# Mutating an antibody Fv against a HicA family toxin

The target is a bacterial HicA family toxin from a type II toxin-antitoxin system.

Target sequence: MPLKPLHFREVIRKLEAAGFEEISQKGSHVKFGKSTDEGTLTAIVPRYREITIGTLGSILRQAGISVEEFNAL

Starting Fv, numbered sequentially along each chain: VH: QVQLVQSGAEVKKPGASVKVSCKAFGYNFTDSSMHWVRQAPGQGLEWVGWIHPRNGGTNYAQKFQGRVTMTRDTSISTAYMELSRLRSDDTAVYYCARIQSFEFGERIWGQGTMVTVSS VL: DIQMTQSPSSVSASVGDRVTIACRASESVEDFLNWYQQRPGKAPQLLIYAASNLASGVPSRFSGSGSGTDFTLTINSLQPEDFATYYCQQFKKIPRTFGGGTKLEIK

Predicted structure:
Amino acid sequence: MPLKPLHFREVIRKLEAAGFEEISQKGSHVKFGKSTDEGTLTAIVPRYREITIGTLGSILRQAGISVEEFNAL
Amino acid sequence: QVQLVQSGAEVKKPGASVKVSCKAFGYNFTDSSMHWVRQAPGQGLEWVGWIHPRNGGTNYAQKFQGRVTMTRDTSISTAYMELSRLRSDDTAVYYCARIQSFEFGERIWGQGTMVTVSS
Amino acid sequence: DIQMTQSPSSVSASVGDRVTIACRASESVEDFLNWYQQRPGKAPQLLIYAASNLASGVPSRFSGSGSGTDFTLTINSLQPEDFATYYCQQFKKIPRTFGGGTKLEIK
């Protein structure tokens, strides 16, 4: 299934379900992190009513989550 | 209101196992990671591991690897931590904790479960 | 594992004092550092996240600073309810190790 635009709350819900936790917030951007044995994966989510497919792609690359994994969350 | 309610105190013999439960109220259980932290009497905090609620994935501290199993039952919003081959130095209060985003949920700890391992 | 060293292990202070607690990591944890307060007989509570950010509902007399390996928790104008044990915790890598704690006693 391809990515589709999502509300930032849905993006955050999926990241949290994948084990990410909020670690800071700066302005309209929220930084999430997931500790691993090699370090912390991080992703930055803008608080937009609609997160574009391009922005979602960037978030997923930062988080190390495939489109298939994300769509299943 | 958001809360985590743990099972009651347990007294066990060395070599036995214990399974502590942690029931979540007031939020969507599968949306937050659940951490387990223990504290021996008069001592500091020690991270045991965590469980990812949606897929059940886990990460354990190396010292517990092979002895701890974390599971969950999403139908009753409950997480479990089982520790096997107990020894006296496993005597501690075991906490479950939701260490969650400051914007989208409360950070909450269970009340703790005392596990005493004695001969 | 990343070792977290707190100092002092205990401190005795009076209401109104300024108290500073140090936490040192054995390797850089960047700003992935939390502080917790544990009152006697209670579960810990998050106080500071990501080195310097106050958790919701925490009084402004608490502050955190530092990055990398050296971190400080400061309590300005100590209040009676601040009698507790304070723990730092790194979340850069698993296991998410805690410092040994600093017990704050009120004179």

All structures and binding outcomes here are a model's predictions, not measurements.

## 1. Light K92->H

Light K92, in CDR-L3, hydrogen-bonds through its backbone to target T40. With histidine, predicted binding is essentially unchanged, and the starting design remains the running best. H92 rests against target G39 and T40 and adds hydrogen bonds to T40, without evident benefit.

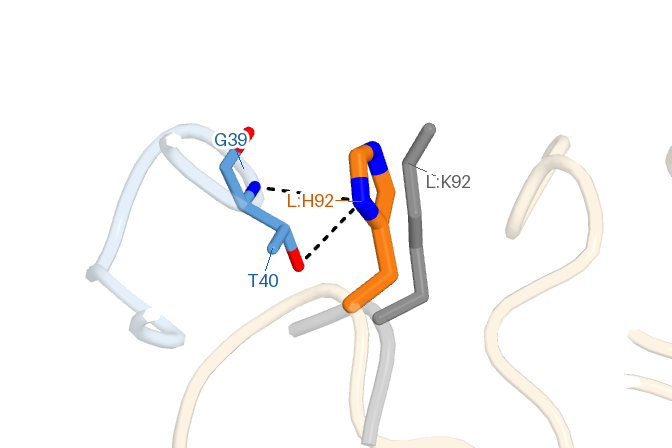
Light K92->H with target G39 and T40: old side chain gray, new one orange, target residues blue. Each close-up shows one of several predicted models, with close polar atoms joined by dashes; the text follows the consensus of the predictions, so the two can differ.

## 2. Light I94->L

Light I94, in CDR-L3, lies against target strand residues S35 and T36, pairing backbones with T36. Leucine is computed to be favorable and is carried forward. It makes the same contacts, so these do not explain the gain; its different branching may fit the strand better.

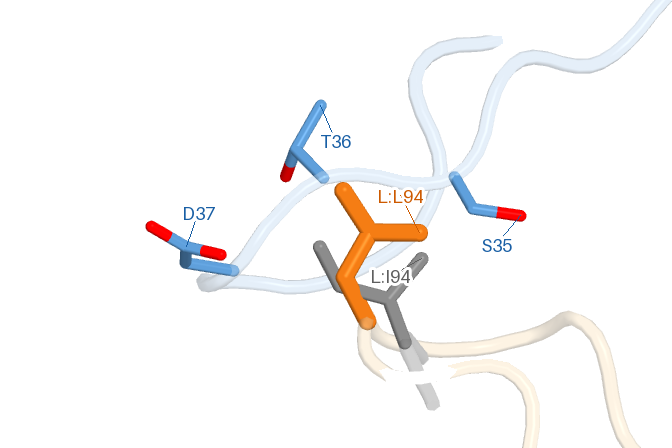
Light I94->L beside target S35, T36 and D37.

## 3. Heavy H52->N

Heavy H52, in CDR-H2, touches A18 on a target helix. Predicted binding is improved, making this mutant the running best. N52 hydrogen-bonds to the backbone of target A17, and heavy N59 gains a bond to target D37, though two packing contacts disappear elsewhere. A small amide probably suits the exposed backbone at the helix end.

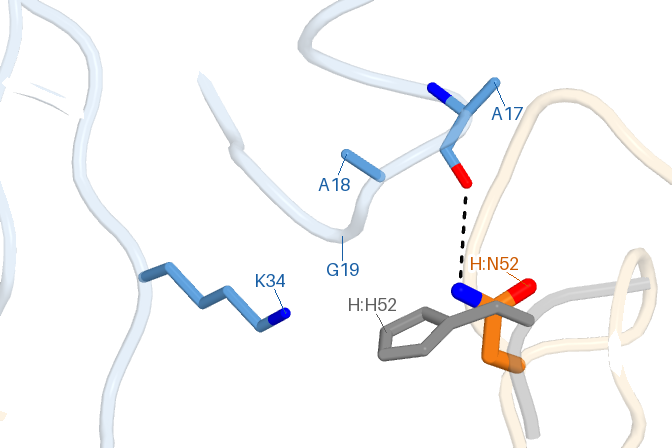
Heavy H52->N near target A17, A18, G19 and K34.

## 4. Heavy S33->T, I99->N and S101->Y

Heavy S33, in CDR-H1, grazes target G19. In CDR-H3, I99 contacts target E21 and S101 hydrogen-bonds to target E16. The predicted effect is strongly negative, and none is kept. The model cannot place this mutant reliably, so contacts offer no explanation.

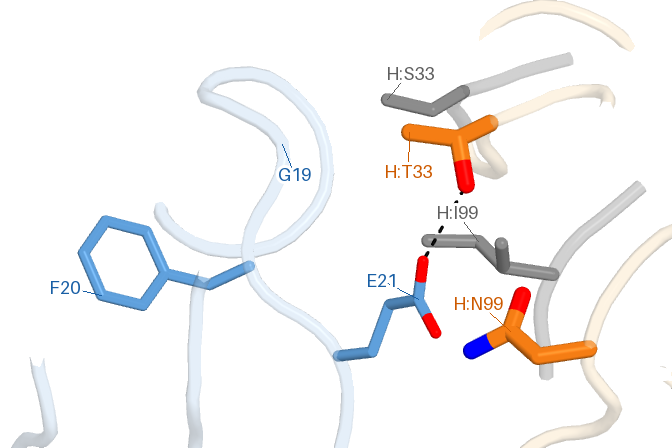
Heavy I99->N and S33->T near target G19, F20 and E21.

## 5. Heavy D31->R and R54->Y

Heavy D31, in CDR-H1, forms a salt bridge with target R13. Heavy R54, in CDR-H2, sits near that same positive charge and touches target A17 and L73.

The mutant is superior by the score and becomes the running best. R31 lies along R13 and bridges to target E16, while Y54 keeps the A17 and L73 contacts. Relieving repulsion while retaining a salt bridge plausibly helps, but neither mutation can be credited alone.

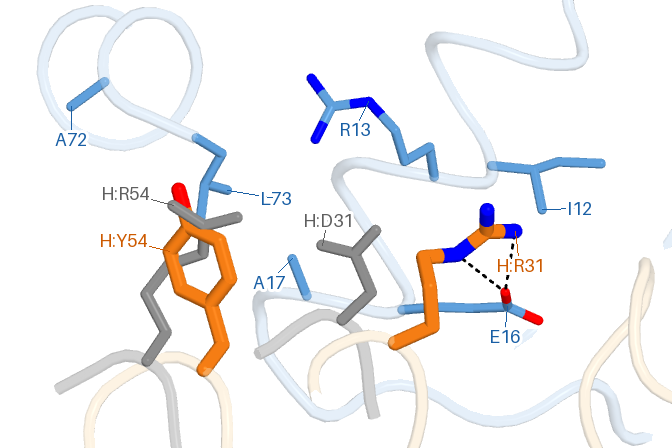
Heavy D31->R and R54->Y around target R13, E16, A17 and L73.

## 6. Heavy Q100->F and F102->V

In CDR-H3, Q100 touches target E22, while F102 nestles among target F8, I12, V30 and F32 and bonds through its backbone to E16. Predicted binding is reduced, so both are dropped. F100 contacts target E21 and E22, but V102 finds no lasting partner. Losing the hydrophobic cluster may be the cost.

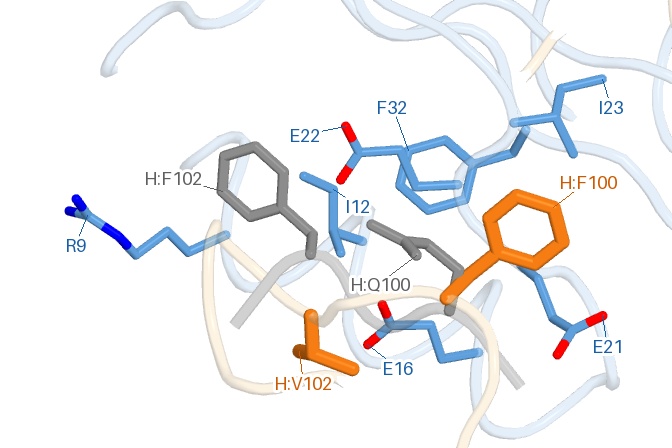
Heavy Q100->F and F102->V near target I12, E16, E21, E22 and F32.

## 7. Heavy N52->Y and S101->D

Heavy N52 hydrogen-bonds to the target's A17 backbone, and heavy S101 to its E16. The pair is computed to be highly unfavorable and is discarded. Y52 instead contacts target G19 and K34, and D101 disengages. Both hydrogen bonds are gone, and E16 may repel the aspartate.

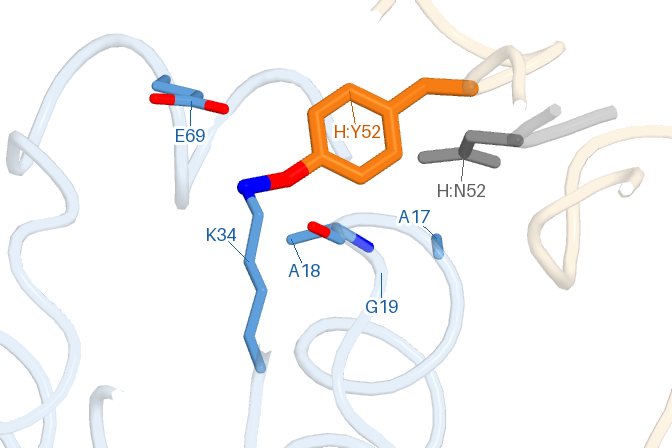
Heavy N52->Y near target A17, A18, G19 and K34.

## 8. Light K92->H

In the current running best, light K92 holds target T40 through backbone hydrogen bonds. Histidine again leaves predicted binding about level and is not adopted. The added contacts with target G39 and T40 recur, a reminder that more contacts need not mean a better prediction.

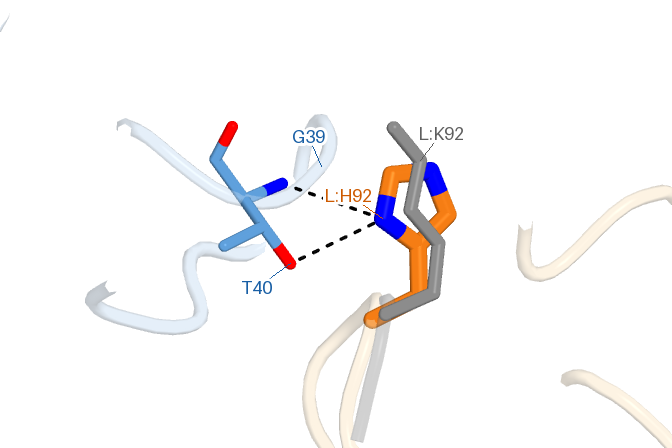
Light K92->H beside target G39 and T40.

## 9. Heavy S32->K and I99->A, light K92->H

Heavy S32, in CDR-H1, has no stable target contact, heavy I99 touches target E21, and light K92 bonds to target T40. The predicted effect is positive, and all three enter the running best.

K32 forms salt bridges with target E16 and E22, A99 still touches E21, and H92 makes its familiar contacts. Heavy F102 shifts to the target strand from E22 to Q25. The lysine's charge pairing is a plausible contributor, although this mutant does not isolate it.

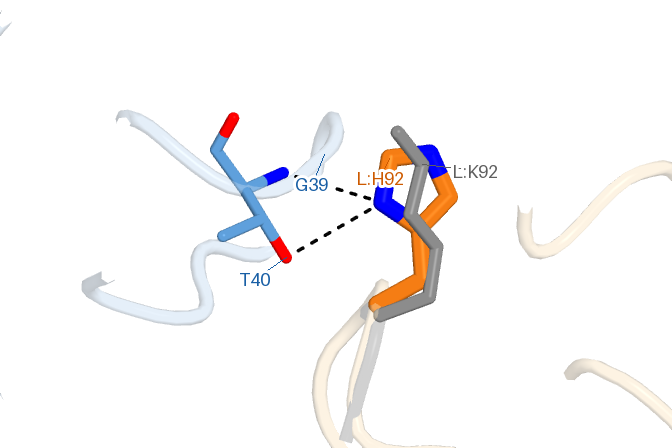
Light K92->H with target G39 and T40.

## 10. Heavy F102->K, light F32->T and F91->N

All three phenylalanines touch target I23. Heavy F102 also covers target E22, S24 and Q25, and light F32, in CDR-L1, reaches target T40 and T42. By the score, the mutant is far inferior, and it is set aside. K102 and N91 retain backbone hydrogen bonds but lose their packing, and T32 only brushes I23. Stripping the nonpolar cover from I23 is the likely cause.

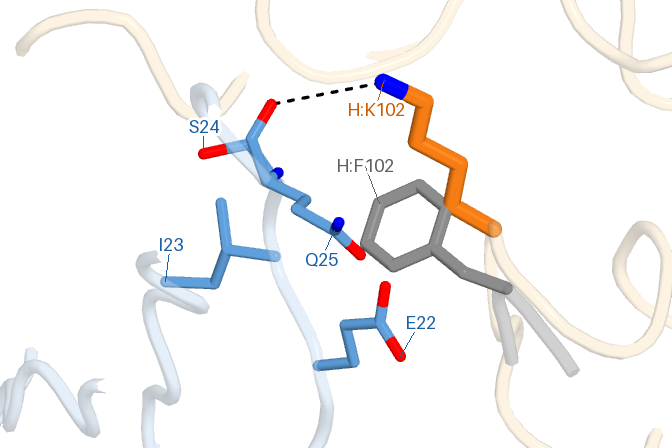
Heavy F102->K along target E22, I23, S24 and Q25.

## 11. Heavy A99->H

Heavy A99 sits against target E21. Histidine reduces predicted binding, so alanine stays. H99 hydrogen-bonds to E21 and the target's E22 backbone, but heavy R107 loses its salt bridge to E21. The new bonds apparently do not repay what they displace.

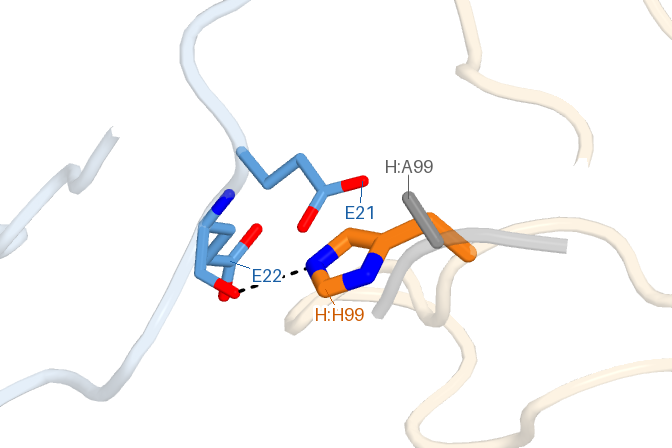
Heavy A99->H beside target E21 and E22.

## 12. Heavy K32->Y

Heavy K32 pairs with target E16 and E22. The swap is computed to be unfavorable, and lysine is retained. Y32 leans on E16 but forms neither salt bridge, suggesting that positive charge matters between these glutamates.

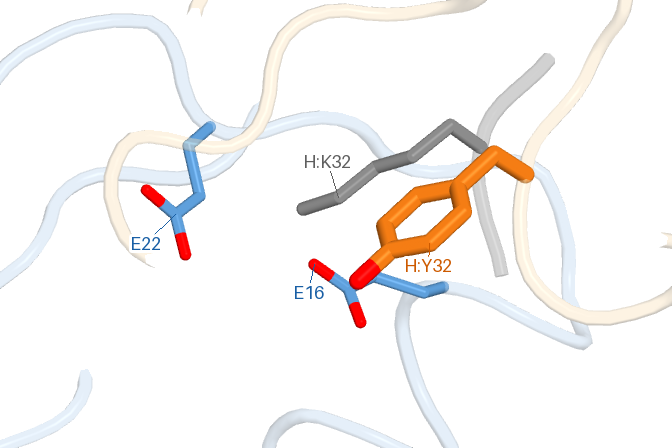
Heavy K32->Y with target E16 and E22.

## 13. Heavy S33->L

Heavy S33 only skims target G19 and E21. The predicted effect is roughly neutral, and the running best stands. L33 settles against G19 and heavy W50 gains contact with target S35, so there seems to be room here but little reward for filling it.

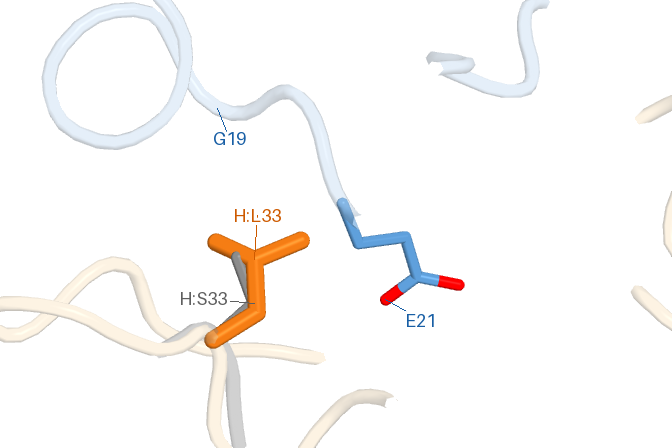
Heavy S33->L near target G19 and E21.

## 14. Heavy F102->V

Heavy F102 spans target E22 to Q25, with its backbone bonded to E22. Predicted binding is about unchanged, and phenylalanine stays. V102 preserves that bond and the contacts from E22 to S24. A smaller nonpolar group seems sufficient on this strand, whereas in mutant 6 valine replaces a ring seated in a hydrophobic cluster.

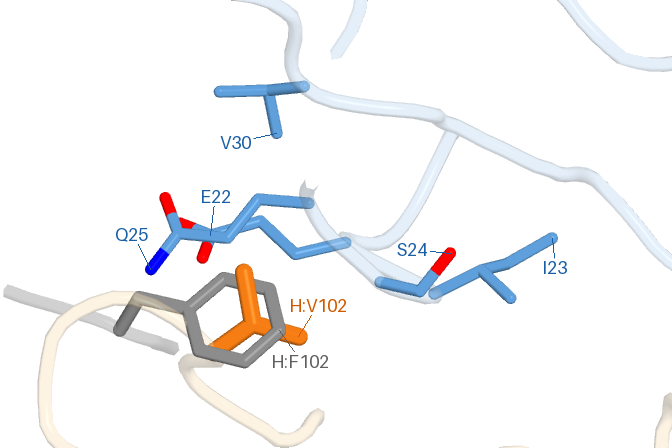
Heavy F102->V near target E22 to Q25 and V30.

## 15. Heavy Q100->F

Heavy Q100 rests on target E22. The mutant is comparable by the score and is not carried forward. F100 touches the same glutamate, which presumably offers a ring no special advantage.

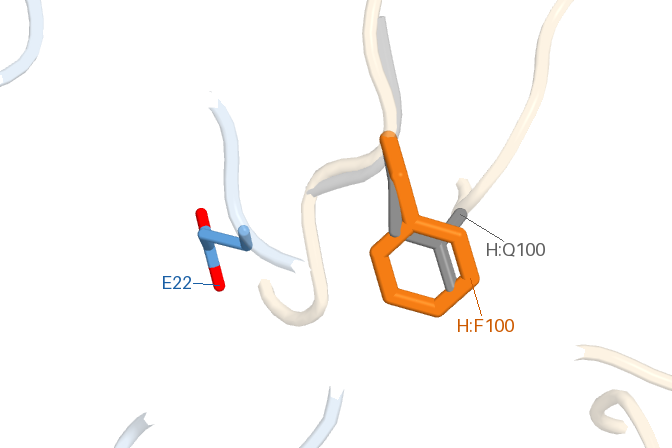
Heavy Q100->F beside target E22.

## 16. Heavy R31->E, light Y49->F and L94->I

Heavy R31 contacts target R13 and bridges to E16. Light Y49, in the framework, touches target S24, and light L94 lies on target S35 and T36. Together the mutations have a negative predicted effect and are dropped. F49 and I94 keep those contacts, but E31 scarcely reaches E16. The lost salt bridge and the reversal of mutant 2 may both contribute.

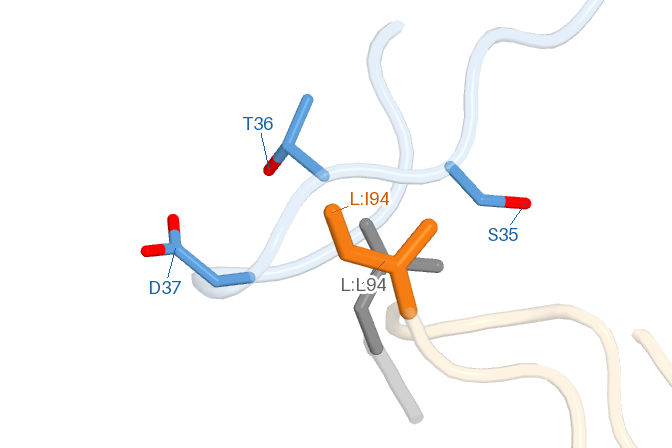
Light L94->I beside target S35, T36 and D37.

## 17. Heavy R31->D, Q100->F and F102->I

Heavy R31 engages target R13 and E16, Q100 touches target E22, and F102 follows the strand from E22 to Q25. Predicted binding is reduced, leaving the running best in place. D31 and F100 make only glancing contacts, and I102 misses target I23. Since mutants 14 and 15 tolerate similar CDR-H3 changes, the charge reversal at 31 is the likeliest cause, though it is not isolated.

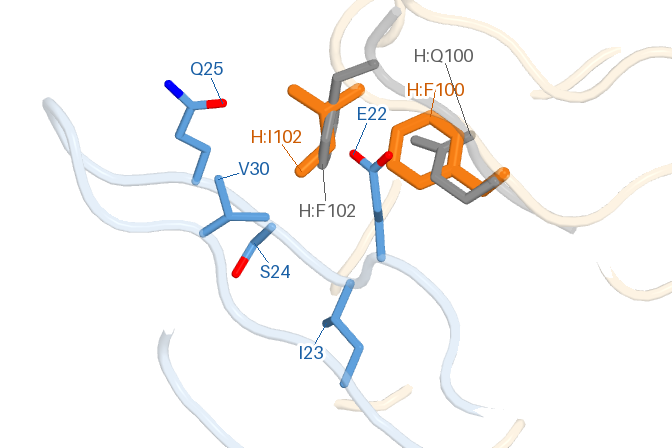
Heavy Q100->F and F102->I near target E22 to Q25 and V30.

## The final design

Mutant 9 is the overall best, with predicted binding greatly improved over the start. It carries heavy D31->R, S32->K, H52->N, R54->Y and I99->A, plus light K92->H and I94->L.

Final Fv: VH: QVQLVQSGAEVKKPGASVKVSCKAFGYNFTRKSMHWVRQAPGQGLEWVGWINPYNGGTNYAQKFQGRVTMTRDTSISTAYMELSRLRSDDTAVYYCARAQSFEFGERIWGQGTMVTVSS VL: DIQMTQSPSSVSASVGDRVTIACRASESVEDFLNWYQQRPGKAPQLLIYAASNLASGVPSRFSGSGSGTDFTLTINSLQPEDFATYYCQQFHKLPRTFGGGTKLEIK

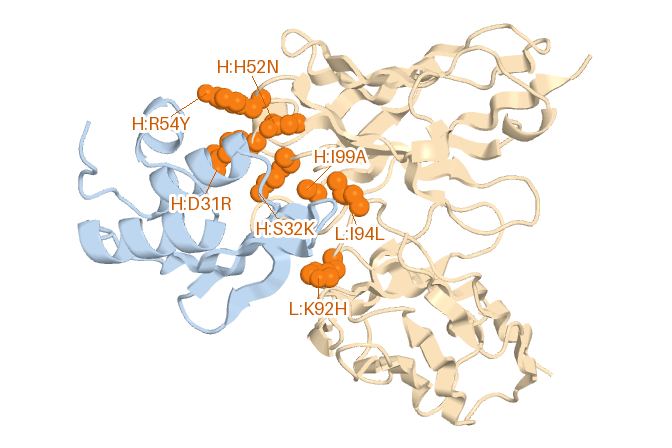
The final complex, with the target pale blue, the binder pale orange and mutated side chains as orange spheres.

## What this target wants

The predictions favor positive side chains facing the target's glutamates: heavy R31 at E16, heavy K32 between E16 and E22, and heavy R107 and light R96 at E21. Near target A17, they favor a small hydrogen-bonding residue at heavy 52 and, less certainly, an uncharged one at heavy 54.

They also favor nonpolar cover for target I23, supplied by light F32, light F91 and heavy F102, with valine tolerated at the last. CDR-L3 holds target S35, T36 and T40 through backbone hydrogen bonds, with leucine preferred to isoleucine at light 94.

The modelled results argue against removing the charge at heavy 32 or placing histidine at heavy 99. On the weaker evidence of combined mutations, they also disfavor acids at heavy 31 or 101, tyrosine at heavy 52, and polar replacements around target I23.